The binder covers a largely nonpolar surface of the bacterial erythromycin biosynthesis sensory transduction protein EryC1. The site takes in a helical stretch near the target's N terminus, the loops on either side of it and several segments from further along the chain. Leucine, isoleucine and aromatic side chains provide much of the packing, with charged groups scattered among them.

Target sequence: MVVKFLDLHKQYLGIKEEVDKAIFEVIEKSAFIGGDAVESFEEEFSEFIGGGVKTLGVGNGSDALEIAIEALNLPKDSEVLVPANTFAASAEAVVRNGLKIVFVDCGADYTLDIEDLESKITPKTSAIMAVHLYGQSARMKEILELAKKHSLRVIEDCAQAHGARYNGQCVGSLGDIAAFSFYPGKNLGAYGDGGAIVSRDEALIKKCKCIARHGGLRKYEHEIVGRNSRLDGIQAAILRVKLKHLDSWNGRRREIAKLYMDGLSGIVGLPEVKKECECVWHLFVIRTQKRNELSQKLNQMGIETGLHYPICLPNTQAFSNKPYVVESKTPKAKAWESEILSLPMGEHLSDVEVGSVIKAINEAIG

The starting design is a 70-residue minibinder that meets this surface with two helices and the loop between them.

Starting sequence: SAAAYRQLRSNIRIALGMLDRAYKRVDASDESPHEKRAYKEFHEYVSKELEEKLAEVLVKVKEAELSEGS

Co-folded model of the target and the binder:
């Protein structure tokens, strides 16, 4: 028996009629660029997030982050606090905007450590990158309090957290501006690249749209230097279908996470779940000193695993000893790069499959 | 009409091209082998569905052109 890490085919088969109809409608209307599907998805995603946000569809999650940061118009060479344990795009977007990175350590929930975050705020700090890593919201109350105290902007990186909640509010509605990725395999994933920028501030969304449309809101009228970043109509149509299923799929992920938490308690390091958070479990990441050995044993048993991430950002070539990175200490993120292992997590999994993963880990370690 | 079916033919080819480019980006990425395999399995299935639809439309184009040309 193979326990798959990701199964897009099975997900597709479960919603095949809806998805096929949506794709074919775009085909019949020749609506591949912009159009009704994109605008409808933007409205529906705004309603899903709530909190009075507006949504701008863009080409991918990296574009979403870069454009969102650009729209904030932060002081040149100012410092942005970025988690050391995150996907590279969070840090890349900062550097590509001419800003400096200060890496911040993580807690047992894998999100920003608030004490470390506070200790690294300086007069040069202009923003905090709050990454809702692996599907759990960062500590947004504390982050927003620090941001208010120090006059900082807050960017939410929601690429791994579609439908996650913090104190009942959906992520993407909490900070100044948010970025989403719809890359295949995300909780809300298209069948190709896709992204979105979300904010309660409609003026910021208008700025983002201007940047994403070659620096102007009308064709060939360039008010600033911009880029071309658009959500494709076919991808938007697919996302509209999947958005209707997202809460159900996230609910199944929470059921699976409970099975793992119960079955692996005391065996491996488990993610801390905060009472304020409704996690969507994009990934289920454990810690063990026997990480490489366990991964090999699970693979031999047909259980697929992942590494998120095998090298924390400060240890990567792109962000080690660079003029755009302010020296800082992140001991937990660095130590955990050799300990973390992503277990199969997704709505495609049966209880039997989850049980076999739990059994295999107990036998290998327990 | 023949013109309507020719437009549908063109649109299906555009959609296939878009899905093929999306697949090639995933395949060339740093994603794990199992993530690439998952996308490949889906891509092969959806592309086959669209190719079968394209074949049906090609027949309809030919039939409509003969009917309109007589």
């Amino acid at each position: 028996m193979v326990v798959k890490f990701l199964d897009l085919h099975k997900q597709y088969l479960g919603i095949k009629e809806e998805v096929d109809k949506a794709i074919f409608e775009v085909i019949e209307k020749s609506a591949f660029i912009g159009g009704d599907a994109v605008e409808s998805f933007e409205e529906e995603f705004s309603e899903f997030i709530g909190g009075g946000v507006k949504t701008l569809g863009v080409g991918n999650g990296s574009d979403a982050l870069e454009i969102a940061i650009e729209a904030l118009n932060l002081p040149k060479d100012s410092e942005v606090l970025v988690p050391a344990n995150t996907f590279a795009a969070s840090a890349e977007a900062v550097v590509r905007n001419g800003l400096k990175i200060v890496f911040v350590d993580c807690g047992a929930d894998y999100t920003l450590d608030i004490e470390d975050l506070e200790s690294k705020i300086t007069p040069k700090t202009s923003a905090i990158m709050a990454v809702h890593l692996y599907g759990q919201s960062a500590r947004m109350k504390e982050i927003l309090e620090l941001a208010k105290k120090h006059s900082l902007r807050v960017i939410e990186d929601c690429a791994q957290a579609h439908g996650a909640r913090y104190n009942g509010q959906c992520v993407g509605s909490l900070g100044d501006i948010a970025a989403f990725s719809f890359y295949p395999g995300k909780n809300l994933g298209a069948y190709g690249d896709g992204g979105a920028i979300v904010s309660r501030d409609e003026a910021l969304i208008k700025k983002c749209k201007c940047i994403a449309r070659h620096g102007g809101l009308r064709k060939y009228e360039h008010e600033i230097v911009g880029r071309n970043s658009r959500l494709d109509g076919i991808q938007a149509a697919i996302l509209r279908v999947k958005l209707k299923h997202l809460d159900s799929w996230n609910g199944r992920r929470r059921e699976i996470a409970k099975l793992y938490m119960d079955g692996l308690s005391g065996i491996v390091g488990l993610p801390e779940v905060k009472k304020e958070c409704e996690c969507v479990w994009h990934l289920f990441v454990i810690r063990t000193q026997k990480r490489n050995e366990l991964s090999q044993k699970l693979n031999q048993m047909g259980i697929e695993t992942g590494l998120h991430y095998p090298i924390c950002l400060p240890n990567t070539q792109a962000f080690s000893n660079k003029p755009y990175v302010v020296e800082s200490k992140t001991p937990k993120a660095k130590a955990w790069e050799s300990e973390i292992l992503s277990l199969p997590m997704g709505e495609h999994l049966s209880d039997v499959e989850v049980g076999s993963v739990i059994k295999a880990i107990n036998e290998a370690i327990g | 009409s023949a013109a309507a079916y020719r437009q549908l033919r063109s649109n299906i080819r555009i959609a296939l091209g878009m899905l093929d480019r999306a697949y090639k980006r995933v395949d060339a990425s740093d994603e794990s082998p199992h993530e690439k395999r998952a996308y490949k399995e889906f891509h092969e299935y959806v592309s086959k569905e669209l190719e079968e639809k394209l074949a049906e439309v090609l027949v309809k184009v030919k039939e409509a052109e003969l009917s309109e040309g007589s």

All structures and binding outcomes here are computational estimates, and none has been measured. Each candidate is compared with the reference, meaning the best design up to that point, which at first is the starting design.

E49V, in the binder's second helix, is predicted to stabilize the complex. Glu49 forms a salt bridge with target Lys16 but also lies near the like charge of target Asp20. Valine gives up both interactions and rests against target Phe24. A nonpolar contact is probably worth more here than a charge that is attracted and repelled at once. The mutation is carried forward.

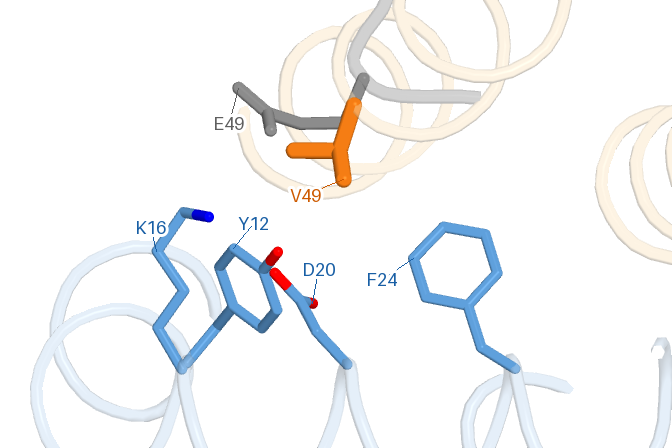
Binder mutation E49V, with the old side chain in gray, the new one in orange and target Tyr12, Lys16, Asp20 and Phe24 in blue. The close-ups each come from a single predicted structure, whose polar contacts are dashed; the text counts only contacts that most of the models share.

With N11L, in the first helix, predicted affinity falls sharply. Binder Asn11 hydrogen-bonds to the backbone of target Ile27 and to target Ser30, while fitting against those residues and Phe32. Leucine still touches Ile27 and Ser30 and reaches target Ala31, but its side chain cannot form hydrogen bonds. Contacts also shift along the helix: binder Ala4, Gln7 and Leu8 gain packing, while binder Ile14 and Met18 lose target Phe32 and binder Ala15 loses target Ile27. This suggests that asparagine helps set the position of the whole helix. The reference keeps Asn11.

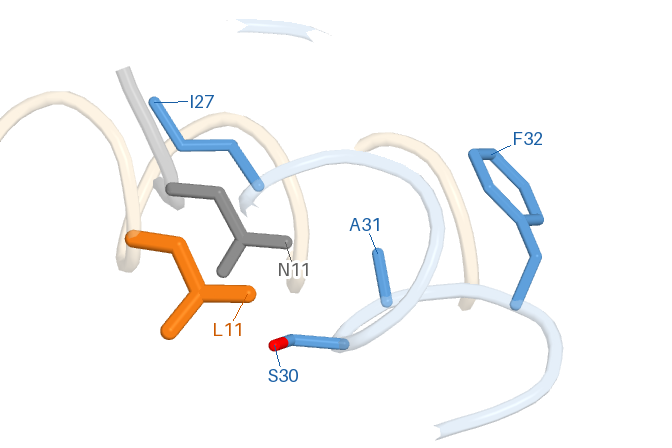
Binder mutation N11L beside target Ile27, Ser30, Ala31 and Phe32.

E31K, in the binder's loop, is predicted to be tolerated, with no clear gain. Glutamate lies against target Tyr183 and hydrogen-bonds to it, whereas lysine keeps only the packing. Neither that bond nor the sign of the charge appears to matter much, and the reference is unchanged.

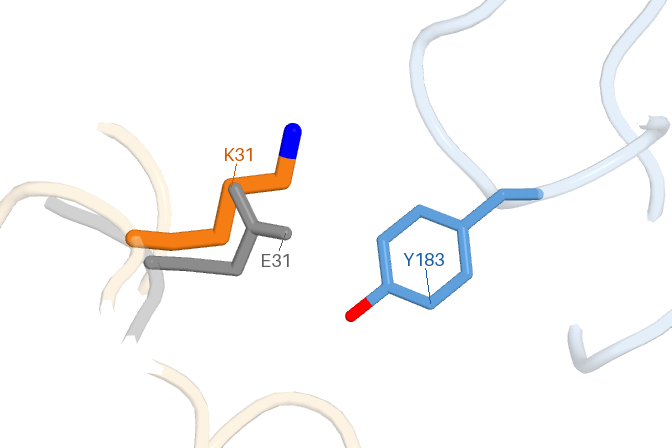
Binder mutation E31K with target Tyr183.

H34N, early in the second helix, leaves predicted affinity about where it was. Histidine touches target Phe5 and Glu304, and the smaller asparagine reaches only Glu304. An unfavorable approach of binder Glu41 to target Asp7 also disappears. These changes may be minor or may offset each other. The mutation is not adopted.

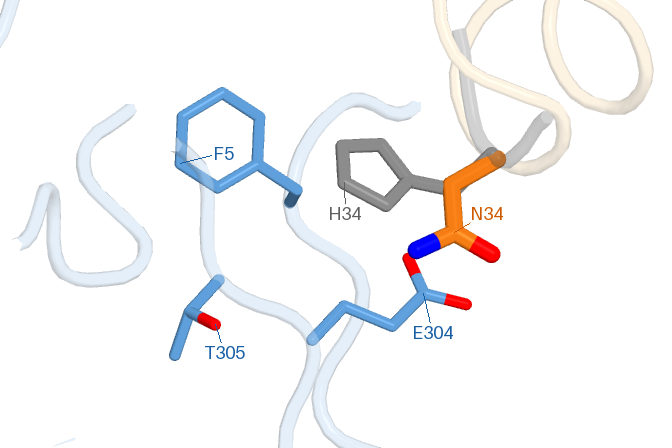
Binder mutation H34N near target Phe5, Glu304 and Thr305.

The N11H candidate is a poorer predicted binder. Histidine reproduces the contacts of asparagine in the first helix, with hydrogen bonds to target Ser30 and the Ile27 backbone and packing against target Ile27, Ser30 and Phe32. The contacts therefore do not explain the loss, although the larger ring may fit less comfortably. The penalty is smaller than with leucine, consistent with a position where both hydrogen bonding and size count. Asn11 stays.

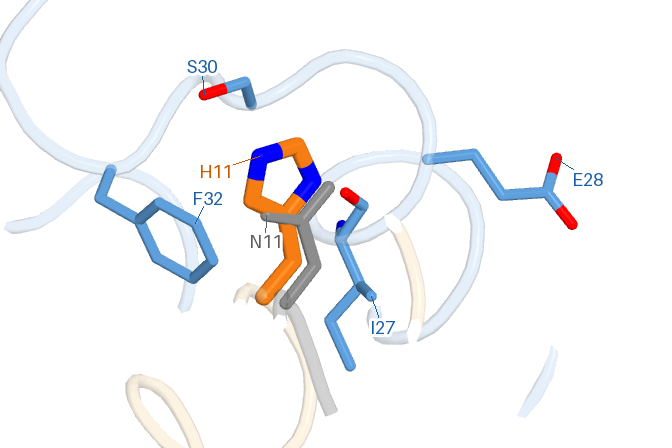
Binder mutation N11H with target Ile27, Glu28, Ser30 and Phe32.

A38D, in the second helix, is predicted to be neutral. Alanine sits against target Leu6. Aspartate preserves that contact and adds a hydrogen bond to the backbone of target Leu8, but it also brings its negative charge up against target Asp7. Elsewhere, binder Tyr39 loses its packing with target Tyr191, and binder Glu41 is no longer close to Asp7. The gains and costs plausibly cancel, and the reference retains alanine.

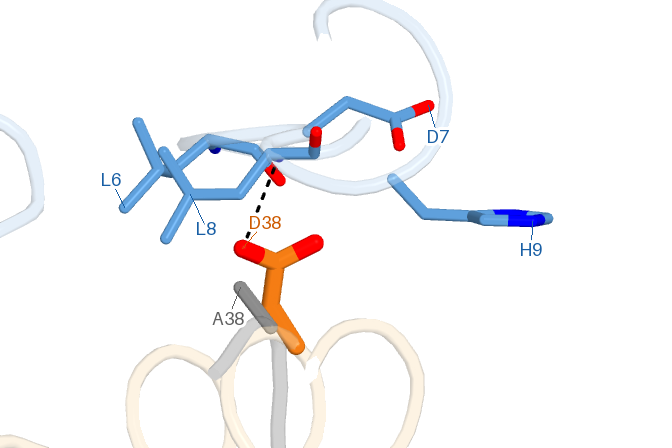
Binder mutation A38D alongside target Leu6, Asp7, Leu8 and His9.

At the same position, A38G is predicted to destabilize the complex. Without the alanine methyl group, the contact with target Leu6 is gone, and glycine only grazes target Leu8. Binder Arg37 also comes near the like charge of target Lys4. Lost packing and glycine's low helix propensity are likely causes, since both alanine and the tolerated aspartate have a side chain that reaches Leu6. This candidate is set aside.

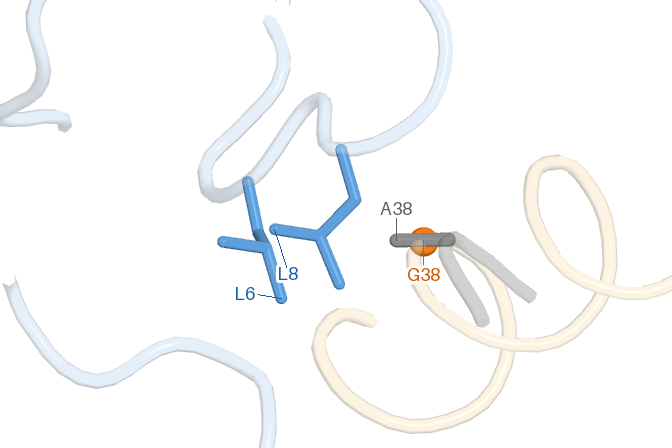
Binder mutation A38G with target Leu6 and Leu8.

H34L makes no appreciable difference to predicted binding. Like asparagine at this second-helix position, leucine stays against target Glu304 and loses target Phe5, and binder Glu41 again ceases to crowd target Asp7. The similar results for a polar and a nonpolar replacement suggest that the site is undemanding. His34 remains in the reference.

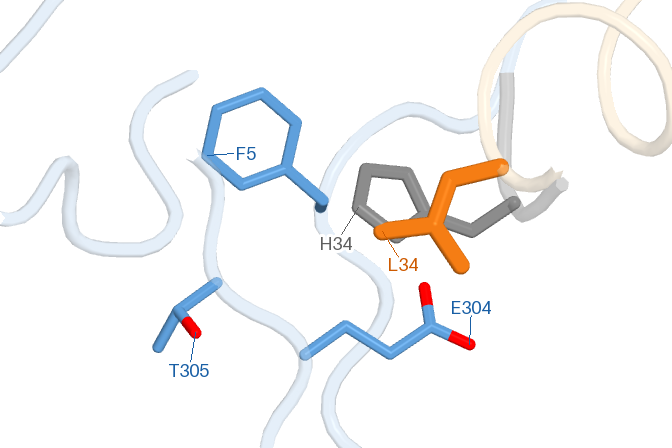
Binder mutation H34L beside target Phe5, Glu304 and Thr305.

Predicted affinity holds steady with E41D, midway along the second helix. Glutamate makes a salt bridge to target Lys4 while sitting near the negative charge of target Asp7. Aspartate, shorter by a methylene group, makes no lasting contact with the target. Removing the attraction and the repulsion together seems to have little net effect, and the mutation is not kept.

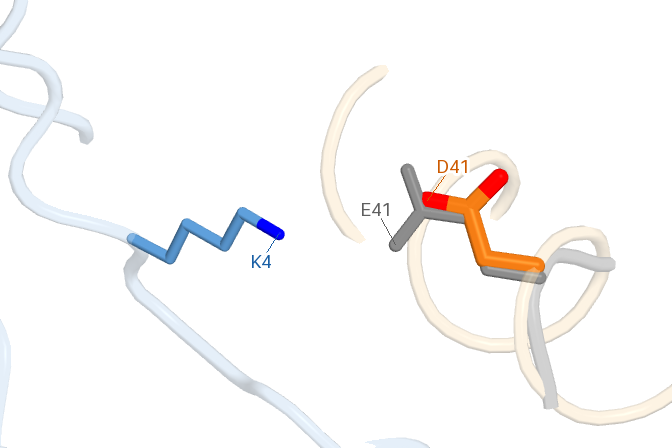
Binder mutation E41D with target Lys4.

D30M, in the loop between the helices, is predicted to be advantageous. Aspartate has no consistent partner on the target, whereas the long, flexible methionine reaches target Tyr183. Binder Val26 also gains packing against target Pro184, Gly192 and Asp193. Binder Glu31 gives up its hydrogen bond and packing with Tyr183, and binder Glu41 no longer lies close to target Asp7. Methionine's sulfur and nonpolar chain suit an aromatic neighbor, and the benefit may come from this pairing together with the closer seating of Val26. The reference now carries E49V and D30M.

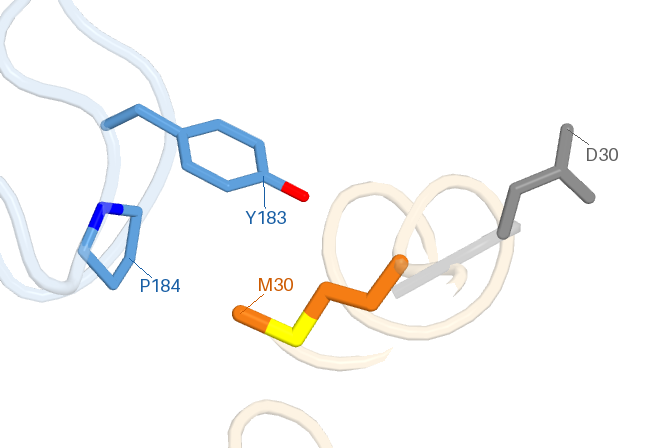
Binder mutation D30M near target Tyr183 and Pro184.

The H34Q candidate is about as good a predicted binder as the reference. In this background, histidine touches only target Glu304. Glutamine maintains that contact from the second helix and adds a hydrogen bond to the backbone of target Thr305. The new bond may do little more than replace one with water, which would account for the lack of benefit. Histidine is retained.

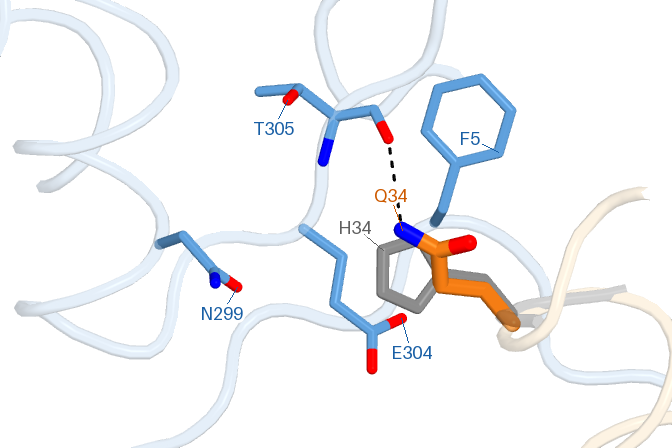
Binder mutation H34Q with target Phe5, Asn299, Glu304 and Thr305.

With F42L, in the second helix, predicted affinity rises. Phenylalanine lies among target Leu8, His9, Tyr12 and Tyr191, and leucine holds all of these except His9. Around it, binder Met30 reaches target Pro184, binder Ala38 reaches target Leu8, and binder His34 hydrogen-bonds to the backbone of target Thr305. In exchange, binder Ser29 loses a hydrogen bond to target Tyr183 and binder Tyr39 loses contact with target Leu8. The smaller side chain may let the neighboring parts of the binder settle better while still filling this hydrophobic patch. F42L joins the reference.

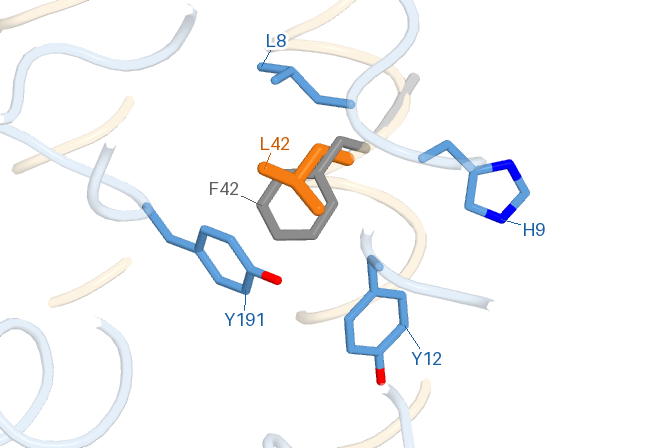
Binder mutation F42L among target Leu8, His9, Tyr12 and Tyr191.

Y45K, a turn further along the helix, is predicted to be tolerated. Tyrosine spreads across target His9, Tyr12, Leu13 and Lys16, while lysine touches only His9 and Tyr12. The aliphatic part of lysine may supply enough of the packing, with the tyrosine's further reach adding little. With no gain predicted, Tyr45 stays.

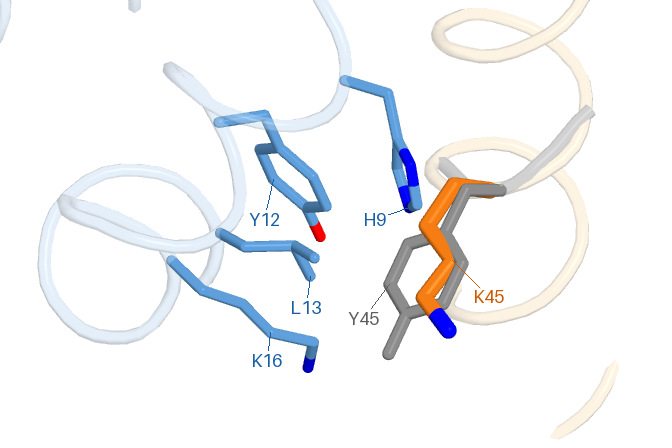
Binder mutation Y45K with target His9, Tyr12, Leu13 and Lys16.

L8H, in the binder's first helix, has little effect on the predicted stability of the complex. Both leucine and histidine only brush target Ile27 and Glu28, so there is probably little buried surface to lose. Binder Asn11 loses its packing against target Ser30 without evident cost. The reference keeps its leucine.

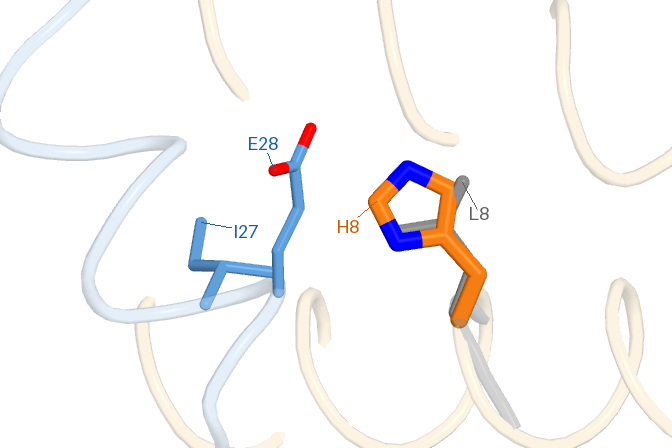
Binder mutation L8H beside target Ile27 and Glu28.

H34R leaves predicted affinity essentially unchanged. Arginine keeps histidine's packing against target Glu304 and its hydrogen bond to the backbone of target Thr305, but loses target Phe5. Binder Met30 also parts from target Pro184. The positive charge forms no salt bridge with Glu304 in the model, and the result again points to a second-helix position with little side-chain preference. The mutation is not carried forward.

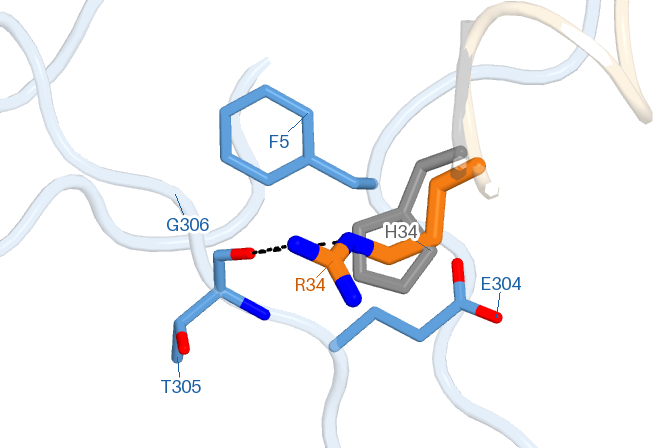
Binder mutation H34R near target Phe5, Glu304, Thr305 and Gly306.

The best design of the series combines E49V, D30M and F42L. It is a far better predicted binder than the starting design, and its interface is modelled with confidence.

Final sequence: SAAAYRQLRSNIRIALGMLDRAYKRVDASMESPHEKRAYKELHEYVSKVLEEKLAEVLVKVKEAELSEGS

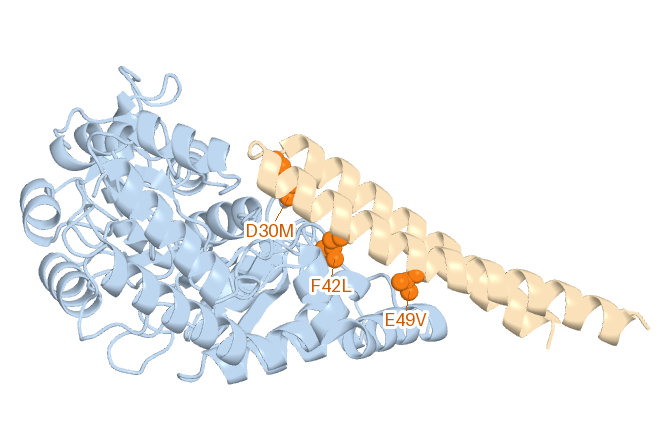
The whole final complex, with the target in pale blue, the binder in pale orange and the side chains changed by D30M, F42L and E49V as orange spheres.

The predictions favor a binder that covers this target's aromatic residues with well-fitted nonpolar side chains. That means methionine at binder position 30 against target Tyr183 and Pro184, leucine in preference to phenylalanine at 42 among target Leu8, Tyr12 and Tyr191, and valine in preference to glutamate at 49 beside target Phe24. They also favor a compact hydrogen-bonding asparagine at 11, facing the backbone of target Ile27, and a side chain at 38 that reaches target Leu6, for which alanine is enough.

Other parts of the modelled interface were not varied, so their preferences are untested. Binder Ile14, Ala15 and Met18 gather around target Phe32, binder Val26 and Tyr39 meet the target loops bearing Pro184 and Tyr191, binder Leu50 and Lys53 cover target Phe24, and binder Arg37 pairs with target Glu304.

Binder positions 8, 31, 34, 41 and 45 accept the replacements tried with little predicted change, and an added hydrogen bond or a retained salt bridge does not by itself ensure a gain. What the predictions disfavor is glycine at 38 and either of the larger replacements tried for Asn11, above all leucine, whose side chain cannot hydrogen-bond to the target.